# Reading a nanobody interface on a DUF1844 protein

A glutamate projects from one helix of our target, and both a lysine and an arginine of the binder reach in to meet it. That target is a DUF1844 domain-containing protein from Actinomycetota, possibly just one domain of it, and the binder is a nanobody. The structures here are computed rather than measured, so take every effect on binding as a prediction.

Here is the target: MSNTPDPENSRTNKTNEAGQEKLAELDRLRNEILSSSPEIVIANHCFGLFELAAIYLSDSPPRLRDATLAIDALAGLAGSIKGRLGEYELEILDGISQLRLAFVQMSTLSTETAKTD

And here is the starting nanobody: QVQLVESGGGLVQAGGSLRLSCAASRRTSSILHMAWFRQAPGKEREFVAKIHAYLDTTTYGDSVKGRFTISRDKGKNTVYLQMDSLKPEDTAVYYCAATERSGLLRREEDYDYWGQGTQVTVSS

Structure prediction before any mutation:
């Protein structure tokens, strides 16, 4: 009954193939994550927030308010898992300190640019 | 494609200094980080230092922290590695690398572009 010459069966097969390809991609991603320690995976997410802050700070003009959100999110995440990232914790804390210094520097440049414009 | 060319390697006495340069073949506006790695004979490639392409934020490997300084010019085409207080264990081929990715970026596979390497030899 459902196995017909009509186009509905053809569309169903096309959808299943696209879905199967997406599932295969998800399985490869799962295996890459599971092959790494959770400390490395979580640290990489922390550096994703670092990069987000860096992107906001490096815009012209710098997006200082958006950068503050990213920096605060990173600091909050690091604080909530304090002591649980082993050797990566110091690098993340150092990254937060460097972002805060860069924020001050970009805030000064933004003020100077607004003055000359 | 980005092409990276290292220079500045050579022979130096222990306690001495050396400065490596890495020139990119063109503007690297899509590059987020540049790094130095090194490989001593019989060892795997080791992370040395990285620098953010926009903010000059830096990260160092533990074995070089306090002795090596990574920097870049304001034109963003050249990255430097100033190596001070050199030790015989710093002897290696030094490689420049670059990536469009974010993350820890401590591993060889995190980097998309590589130079050919420059030899540094520290005699005791």
């Amino acid at each position: 009954m459902s196995n017909t010459p009509d186009p509905e069966n053809s569309r169903t097969n096309k959808t299943n193939e696209a879905g199967q390809e997406k599932l295969a991609e998800l399985d490869r991603l799962r295996n890459e994550i599971l092959s790494s320690s959770p400390e490395i995976v979580i640290a990489n997410h922390c550096f994703g927030l670092f990069e987000l802050a860096a992107i906001y700070l490096s815009d012209s003009p710098p997006r200082l308010r958006d950068a503050t959100l990213a920096i605060d999110a990173l600091a909050g995440l690091a604080g909530s898992i304090k002591g649980r990232l082993g050797e990566y914790e110091l690098e993340i804390l150092d990254g937060i300190s460097q972002l805060r210094l860069a924020f001050v520097q970009m805030s000064t440049l933004s003020t100077e640019t607004a003055k000359t414009d | 494609q980005v092409q990276l060319v290292e220079s500045g390697g050579g022979l130096v006495q222990a306690g001495g200094s050396l400065r490596l340069s890495c020139a990119a073949s063109r503007r690297t506006s899509s590059i987020l980080h540049m790094a130095w790695f090194r490989q001593a004979p019989g060892k795997e490639r080791e992370f040395v230092a990285k620098i953010h392409a926009y903010l000059d934020t830096t990260t160092y490997g533990d074995s070089v922290k306090g002795r090596f300084t990574i920097s870049r010019d304001k034109g963003k085409n050249t990255v430097y590695l100033q190596m001070d207080s050199l030790k015989p264990e710093d002897t290696a081929v030094y490689y420049c690398a670059a990536t469009e990715r974010s993350g820890l970026l401590r591993r060889e596979e995190d980097y998309d572009y590589w130079g050919q390497g420059t030899q540094v030899t520290v005699s005791s």

Numbering runs sequentially along each chain, without an antibody numbering scheme.

Our glutamate is Glu91, and its salt bridges are with the binder's Lys50 in CDR2 and Arg106 in CDR3. The site is mostly helical. A second target glutamate, Glu51, takes hydrogen bonds from the binder's His33 and His52. Elsewhere, CDR2 lies along the target's Phe50, Ala54, Leu57, Ser58 and Gln98, while CDR3 reaches Asn44, Phe47 and Tyr88.

Each trial mutates the best design so far, which we call the reference, and is compared with it. Mutations always refer to the binder.

## Trial 1: L55V

With L55V in CDR2, the design ranks better than the start. Leu55 lies against the target's Ala54, Leu57 and Ala102, whereas the shorter valine keeps only Ala54. A compact hydrophobic side chain may sit more comfortably here, though the contacts alone do not explain the gain. We carry Val55 forward into the reference.

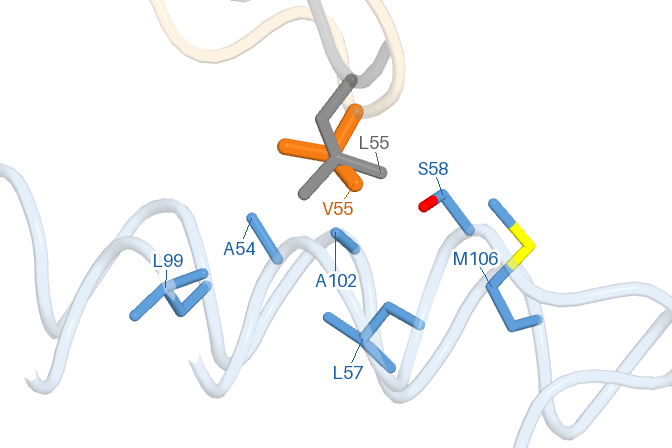
L55V beside the target's Ala54, Leu57 and Ala102, with the old side chain gray, the new one orange and target residues blue. In every panel, a dashed line is a polar contact in that particular model; the description keeps to bonds found in a majority of the models.

## Trial 2: L32I + D56Y + L104K

Next comes L32I + D56Y + L104K, which is far less likely to bind, by the model. No reliable pose emerges. In the reference, Leu32 of CDR1 rests on the target's Glu51, Asp56 of CDR2 grazes Gln98, and Leu104 of CDR3 sits against Phe47 and Tyr88. Putting a charge on that aromatic surface could be costly, but we cannot separate it from the other two mutations.

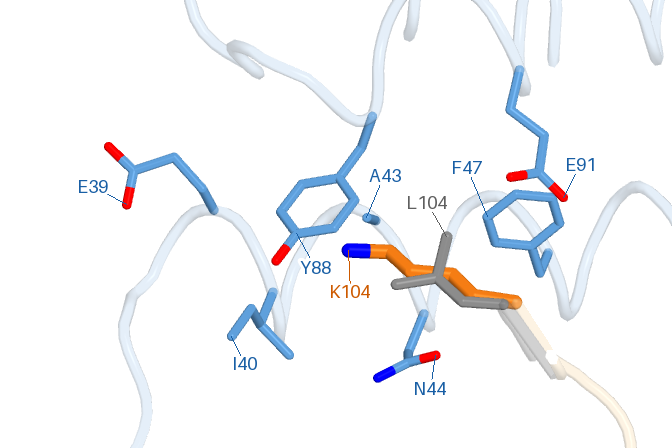
L104K near the target's Asn44, Phe47, Tyr88 and Glu91, with the variant laid onto the earlier design's pose.

## Trial 3: T59L

T59L, in CDR2, ranks worse. Threonine and leucine both lie against the target's Glu91, so the contact itself survives. Leucine adds bulk and removes a hydroxyl beside a charged group, which may suit this polar spot less well. Thr59 stays.

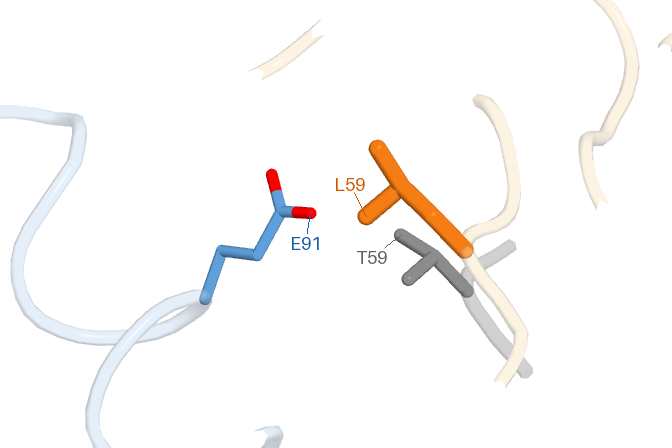
T59L next to the target's Glu91.

## Trial 4: K50S

The model makes K50S far less likely to bind. Lys50 extends from CDR2 to form a salt bridge with the target's Glu91, and serine has neither its reach nor its charge. The variant has no dependable pose, even with Arg106 still present. Because this is a single mutation, we can reasonably infer that the salt bridge helps anchor the nanobody.

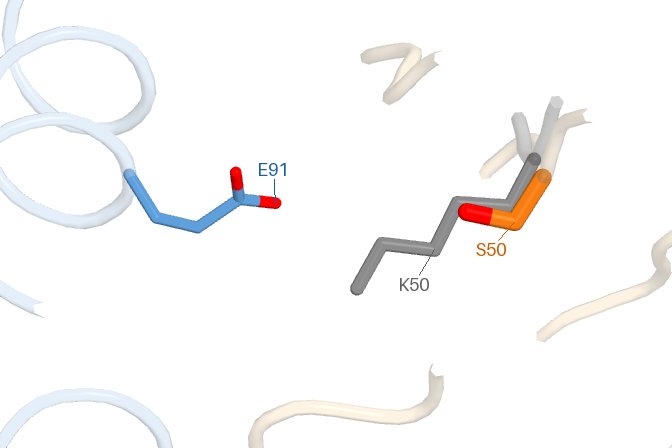
K50S and the target's Glu91.

## Trial 5: L32Y

In CDR1, L32Y ranks worse than the reference. Leu32 leans on the target's Glu51, while tyrosine finds no consistent contact with the target at all. A larger side chain helps only if it has somewhere to settle, and this ring apparently does not.

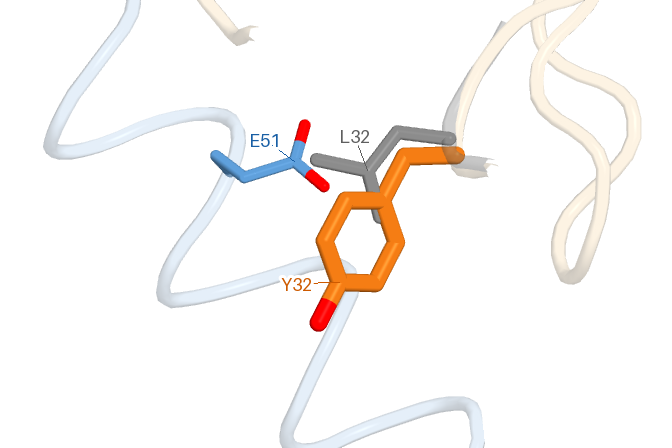
L32Y near the target's Glu51.

## Trial 6: H52G + S102G + G103N

Together, H52G + S102G + G103N rank far worse, and the model cannot place the nanobody with confidence. His52 of CDR2 normally hydrogen-bonds to the target's Glu51 and rests on Ala54. In CDR3, Ser102 also meets Glu51, and Gly103 brushes Asn44 and Phe47. The new glycines strip two side chains away from Glu51, while asparagine adds bulk at a close approach. Any of these could contribute.

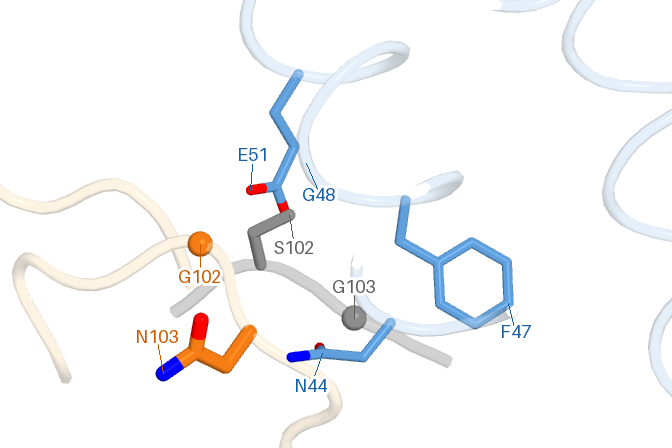
S102G and G103N beside the target's Asn44, Phe47, Gly48 and Glu51.

## Trial 7: T57S + S102A + R106I

For T57S + S102A + R106I, predicted binding is far less likely, and no trustworthy pose remains. Each mutation takes something away. Thr57 of CDR2, which lies on the target's Phe50 and Gln98, loses a methyl group. Ser102 loses its hydroxyl beside Glu51, and position 106 loses the charge that pairs with Glu91. The salt bridge is a natural suspect, but this trial does not isolate it.

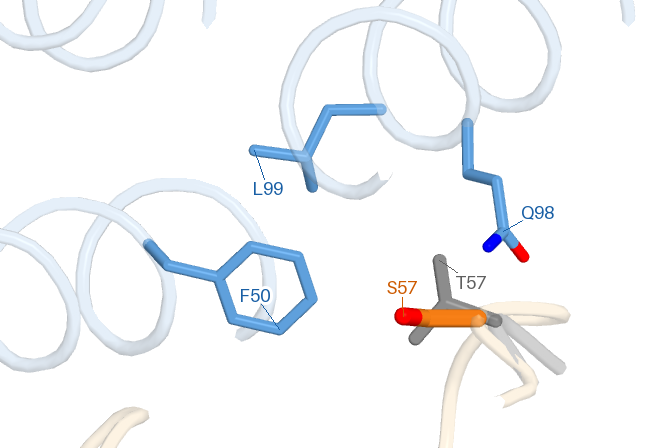
T57S near the target's Phe50, Gln98 and Leu99, with the variant laid onto the earlier design's pose.

## Trial 8: T59N + G103L + L104R

The combination T59N + G103L + L104R ranks far worse, leaving the pose uncertain. It alters Thr59 beside the target's Glu91, enlarges the glycine near Asn44 and Phe47, and replaces the leucine on Phe47 and Tyr88 with arginine. As in trial 2, a positive charge at binder position 104 accompanies a large drop. That suggests a preference for a nonpolar residue, although other mutations are present both times.

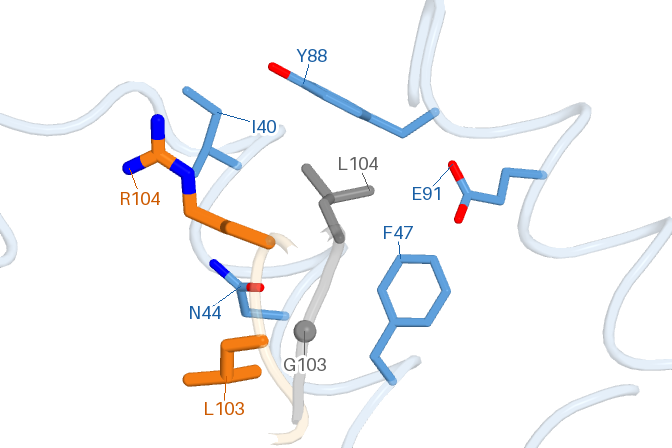
L104R and G103L near the target's Asn44, Phe47, Tyr88 and Glu91, with the variant laid onto the earlier design's pose.

## Trial 9: L32I

On its own, L32I ranks worse. Isoleucine branches closer to the backbone than leucine does, and the contact with the target's Glu51 fades to a light touch. The drop is smaller than in trial 2, which suggests that D56Y, L104K or both added to the damage there. The reference still carries only L55V.

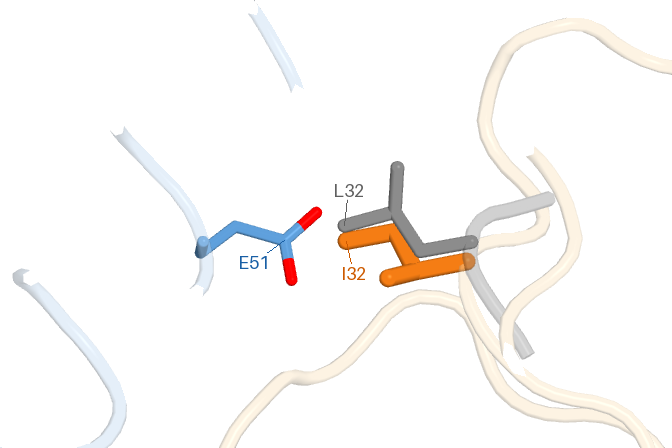
L32I beside the target's Glu51.

## Trial 10: L32Y + H52F + R106V

By the model, L32Y + H52F + R106V is far less likely to bind. There is no convincing pose to inspect, but both target glutamates stand to lose partners. Phenylalanine cannot make the hydrogen bond that His52 gives Glu51, and valine cannot replace the salt bridge from Arg106 to Glu91. L32Y alone costs less, so the other mutations probably matter, in unknown shares.

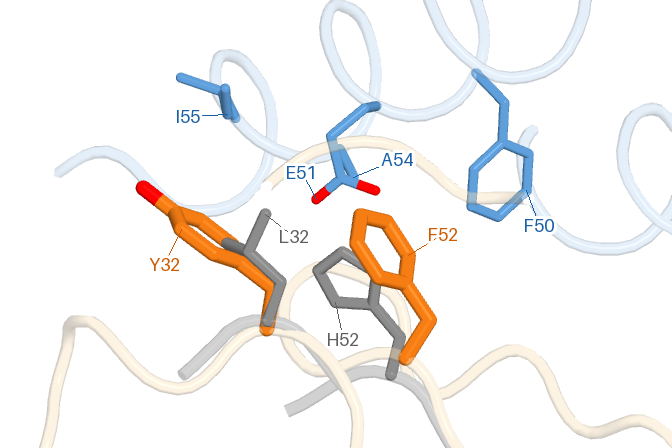
H52F and L32Y near the target's Phe50, Glu51, Ala54 and Ile55, with the variant laid onto the earlier design's pose.

## Trial 11: L104F

L104F, in CDR3, ranks far better. Leucine covers the target's Phe47 and Tyr88; phenylalanine keeps both and extends to Glu87, in a loop, and to Glu91. A broad, flat ring can pack against aromatic neighbors and the carbon portions of glutamate side chains, so it plausibly fills this patch more completely. Phe104 joins Val55 in the reference.

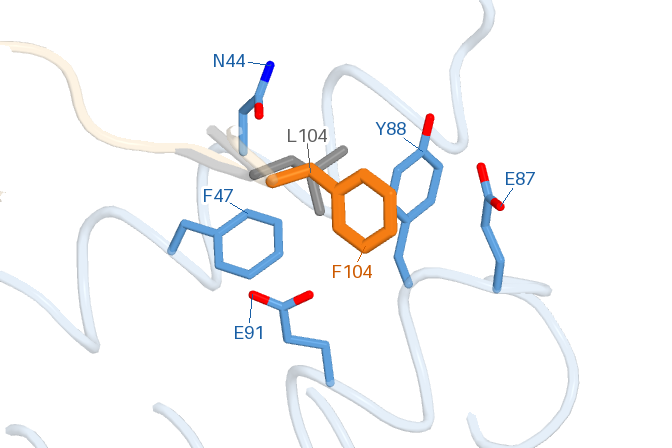
L104F among the target's Phe47, Glu87, Tyr88 and Glu91.

## Trial 12: L32V + H33Y + S102T

With L32V + H33Y + S102T, the nanobody is more likely to bind, by the model. Leu32 only grazes the target's Glu51 in the current reference, and valine does the same. His33 of CDR1 gives up its hydrogen bond to Glu51, and the tyrosine replacing it just brushes Phe50. Threonine at 102 stays against Glu51 but lacks the hydrogen bond that serine makes to the backbone of Phe47.

So the ranking improves while hydrogen bonds disappear. The contacts do not explain this, and no single mutation can take the credit. All three go forward into the reference.

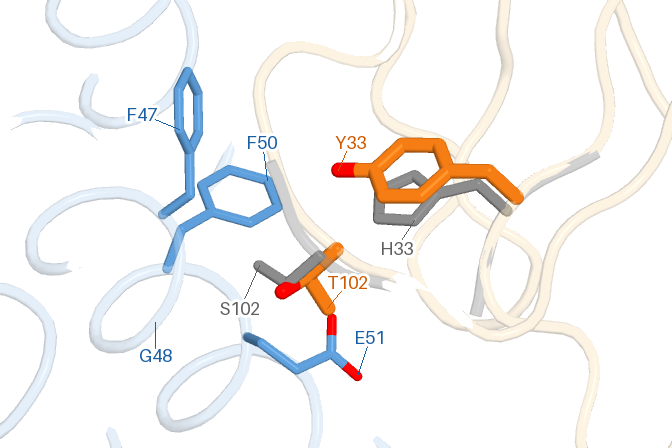
S102T and H33Y beside the target's Phe47, Gly48, Phe50 and Glu51.

## Trial 13: H52F + T58L + T59N

Within CDR2, H52F + T58L + T59N ranks far worse, with no well-defined pose. His52 can no longer offer its hydrogen bond to the target's Glu51, and the side chain at 59 changes beside Glu91. Thr58 binds Gln98 through its backbone, so leucine could in principle keep that bond. Every variant that replaces His52 fares badly, but none replaces it alone.

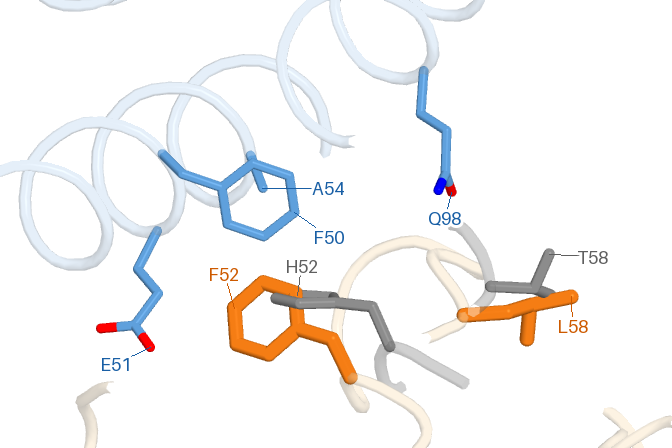
H52F and T58L near the target's Phe50, Glu51, Ala54 and Gln98.

## Trial 14: F104L

F104L makes binding far less likely in the model. The restored leucine still meets the target's Phe47 and Tyr88, but it falls short of Glu87 and Glu91. This mirrors trial 11 in a different background, and strengthens the inference that the ring's wider coverage matters. We keep Phe104.

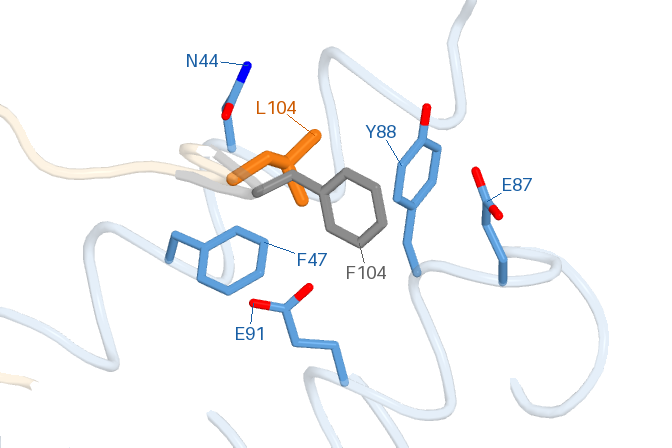
F104L among the target's Phe47, Glu87, Tyr88 and Glu91.

## Trial 15: R106Y

The CDR3 mutation R106Y ranks far worse. Tyrosine lies against the target's Glu91 and hydrogen-bonds to it, but the salt bridge is gone. The binder's Phe104 also changes neighbors, gaining the target's Ala43 and losing Glu87. A neutral hydrogen bond seems a poor substitute for the charge pair, though the altered packing may share the blame. Arg106 stays.

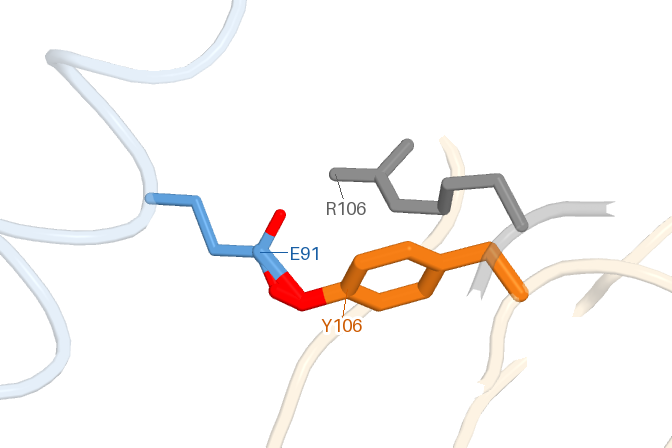
R106Y beside the target's Glu91.

## What this target asks of a binder

The overall best design is the one from trial 12, carrying L32V + H33Y + L55V + S102T + L104F. It ranks far better than the start, and its predicted interface is confident.

Its sequence is: QVQLVESGGGLVQAGGSLRLSCAASRRTSSIVYMAWFRQAPGKEREFVAKIHAYVDTTTYGDSVKGRFTISRDKGKNTVYLQMDSLKPEDTAVYYCAATERTGFLRREEDYDYWGQGTQVTVSS

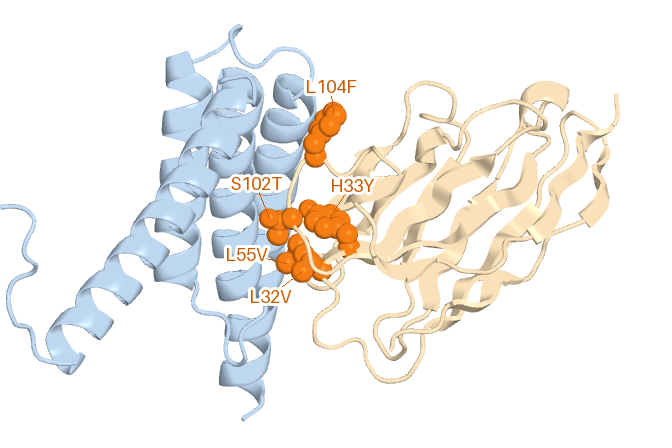
The final complex, with the target pale blue, the binder pale orange and the side chains that differ from the start as orange spheres.

The predictions favor two features most clearly, and single mutations support both. One is a pair of long, positively charged side chains, the binder's Lys50 and Arg106, at the target's Glu91. The other is phenylalanine at binder position 104, spanning the target's Phe47, Glu87, Tyr88 and Glu91.

Around these anchors, the model prefers compact residues: Val55 on the target's Ala54, and Thr59 beside Glu91. The best design also holds the target's Glu51 with His52 and Thr102, sets Thr57 on Phe50 and Gln98, bonds the backbone of Thr58 to Gln98, and rests Tyr54 on Ser58. These contacts look worth preserving, though none is tested alone.

The predictions argue against neutralizing either partner of Glu91, shrinking Phe104 to leucine, putting leucine at binder position 59, or putting tyrosine or isoleucine at 32. More tentatively, they discourage a positive charge at 104 and the removal of His52.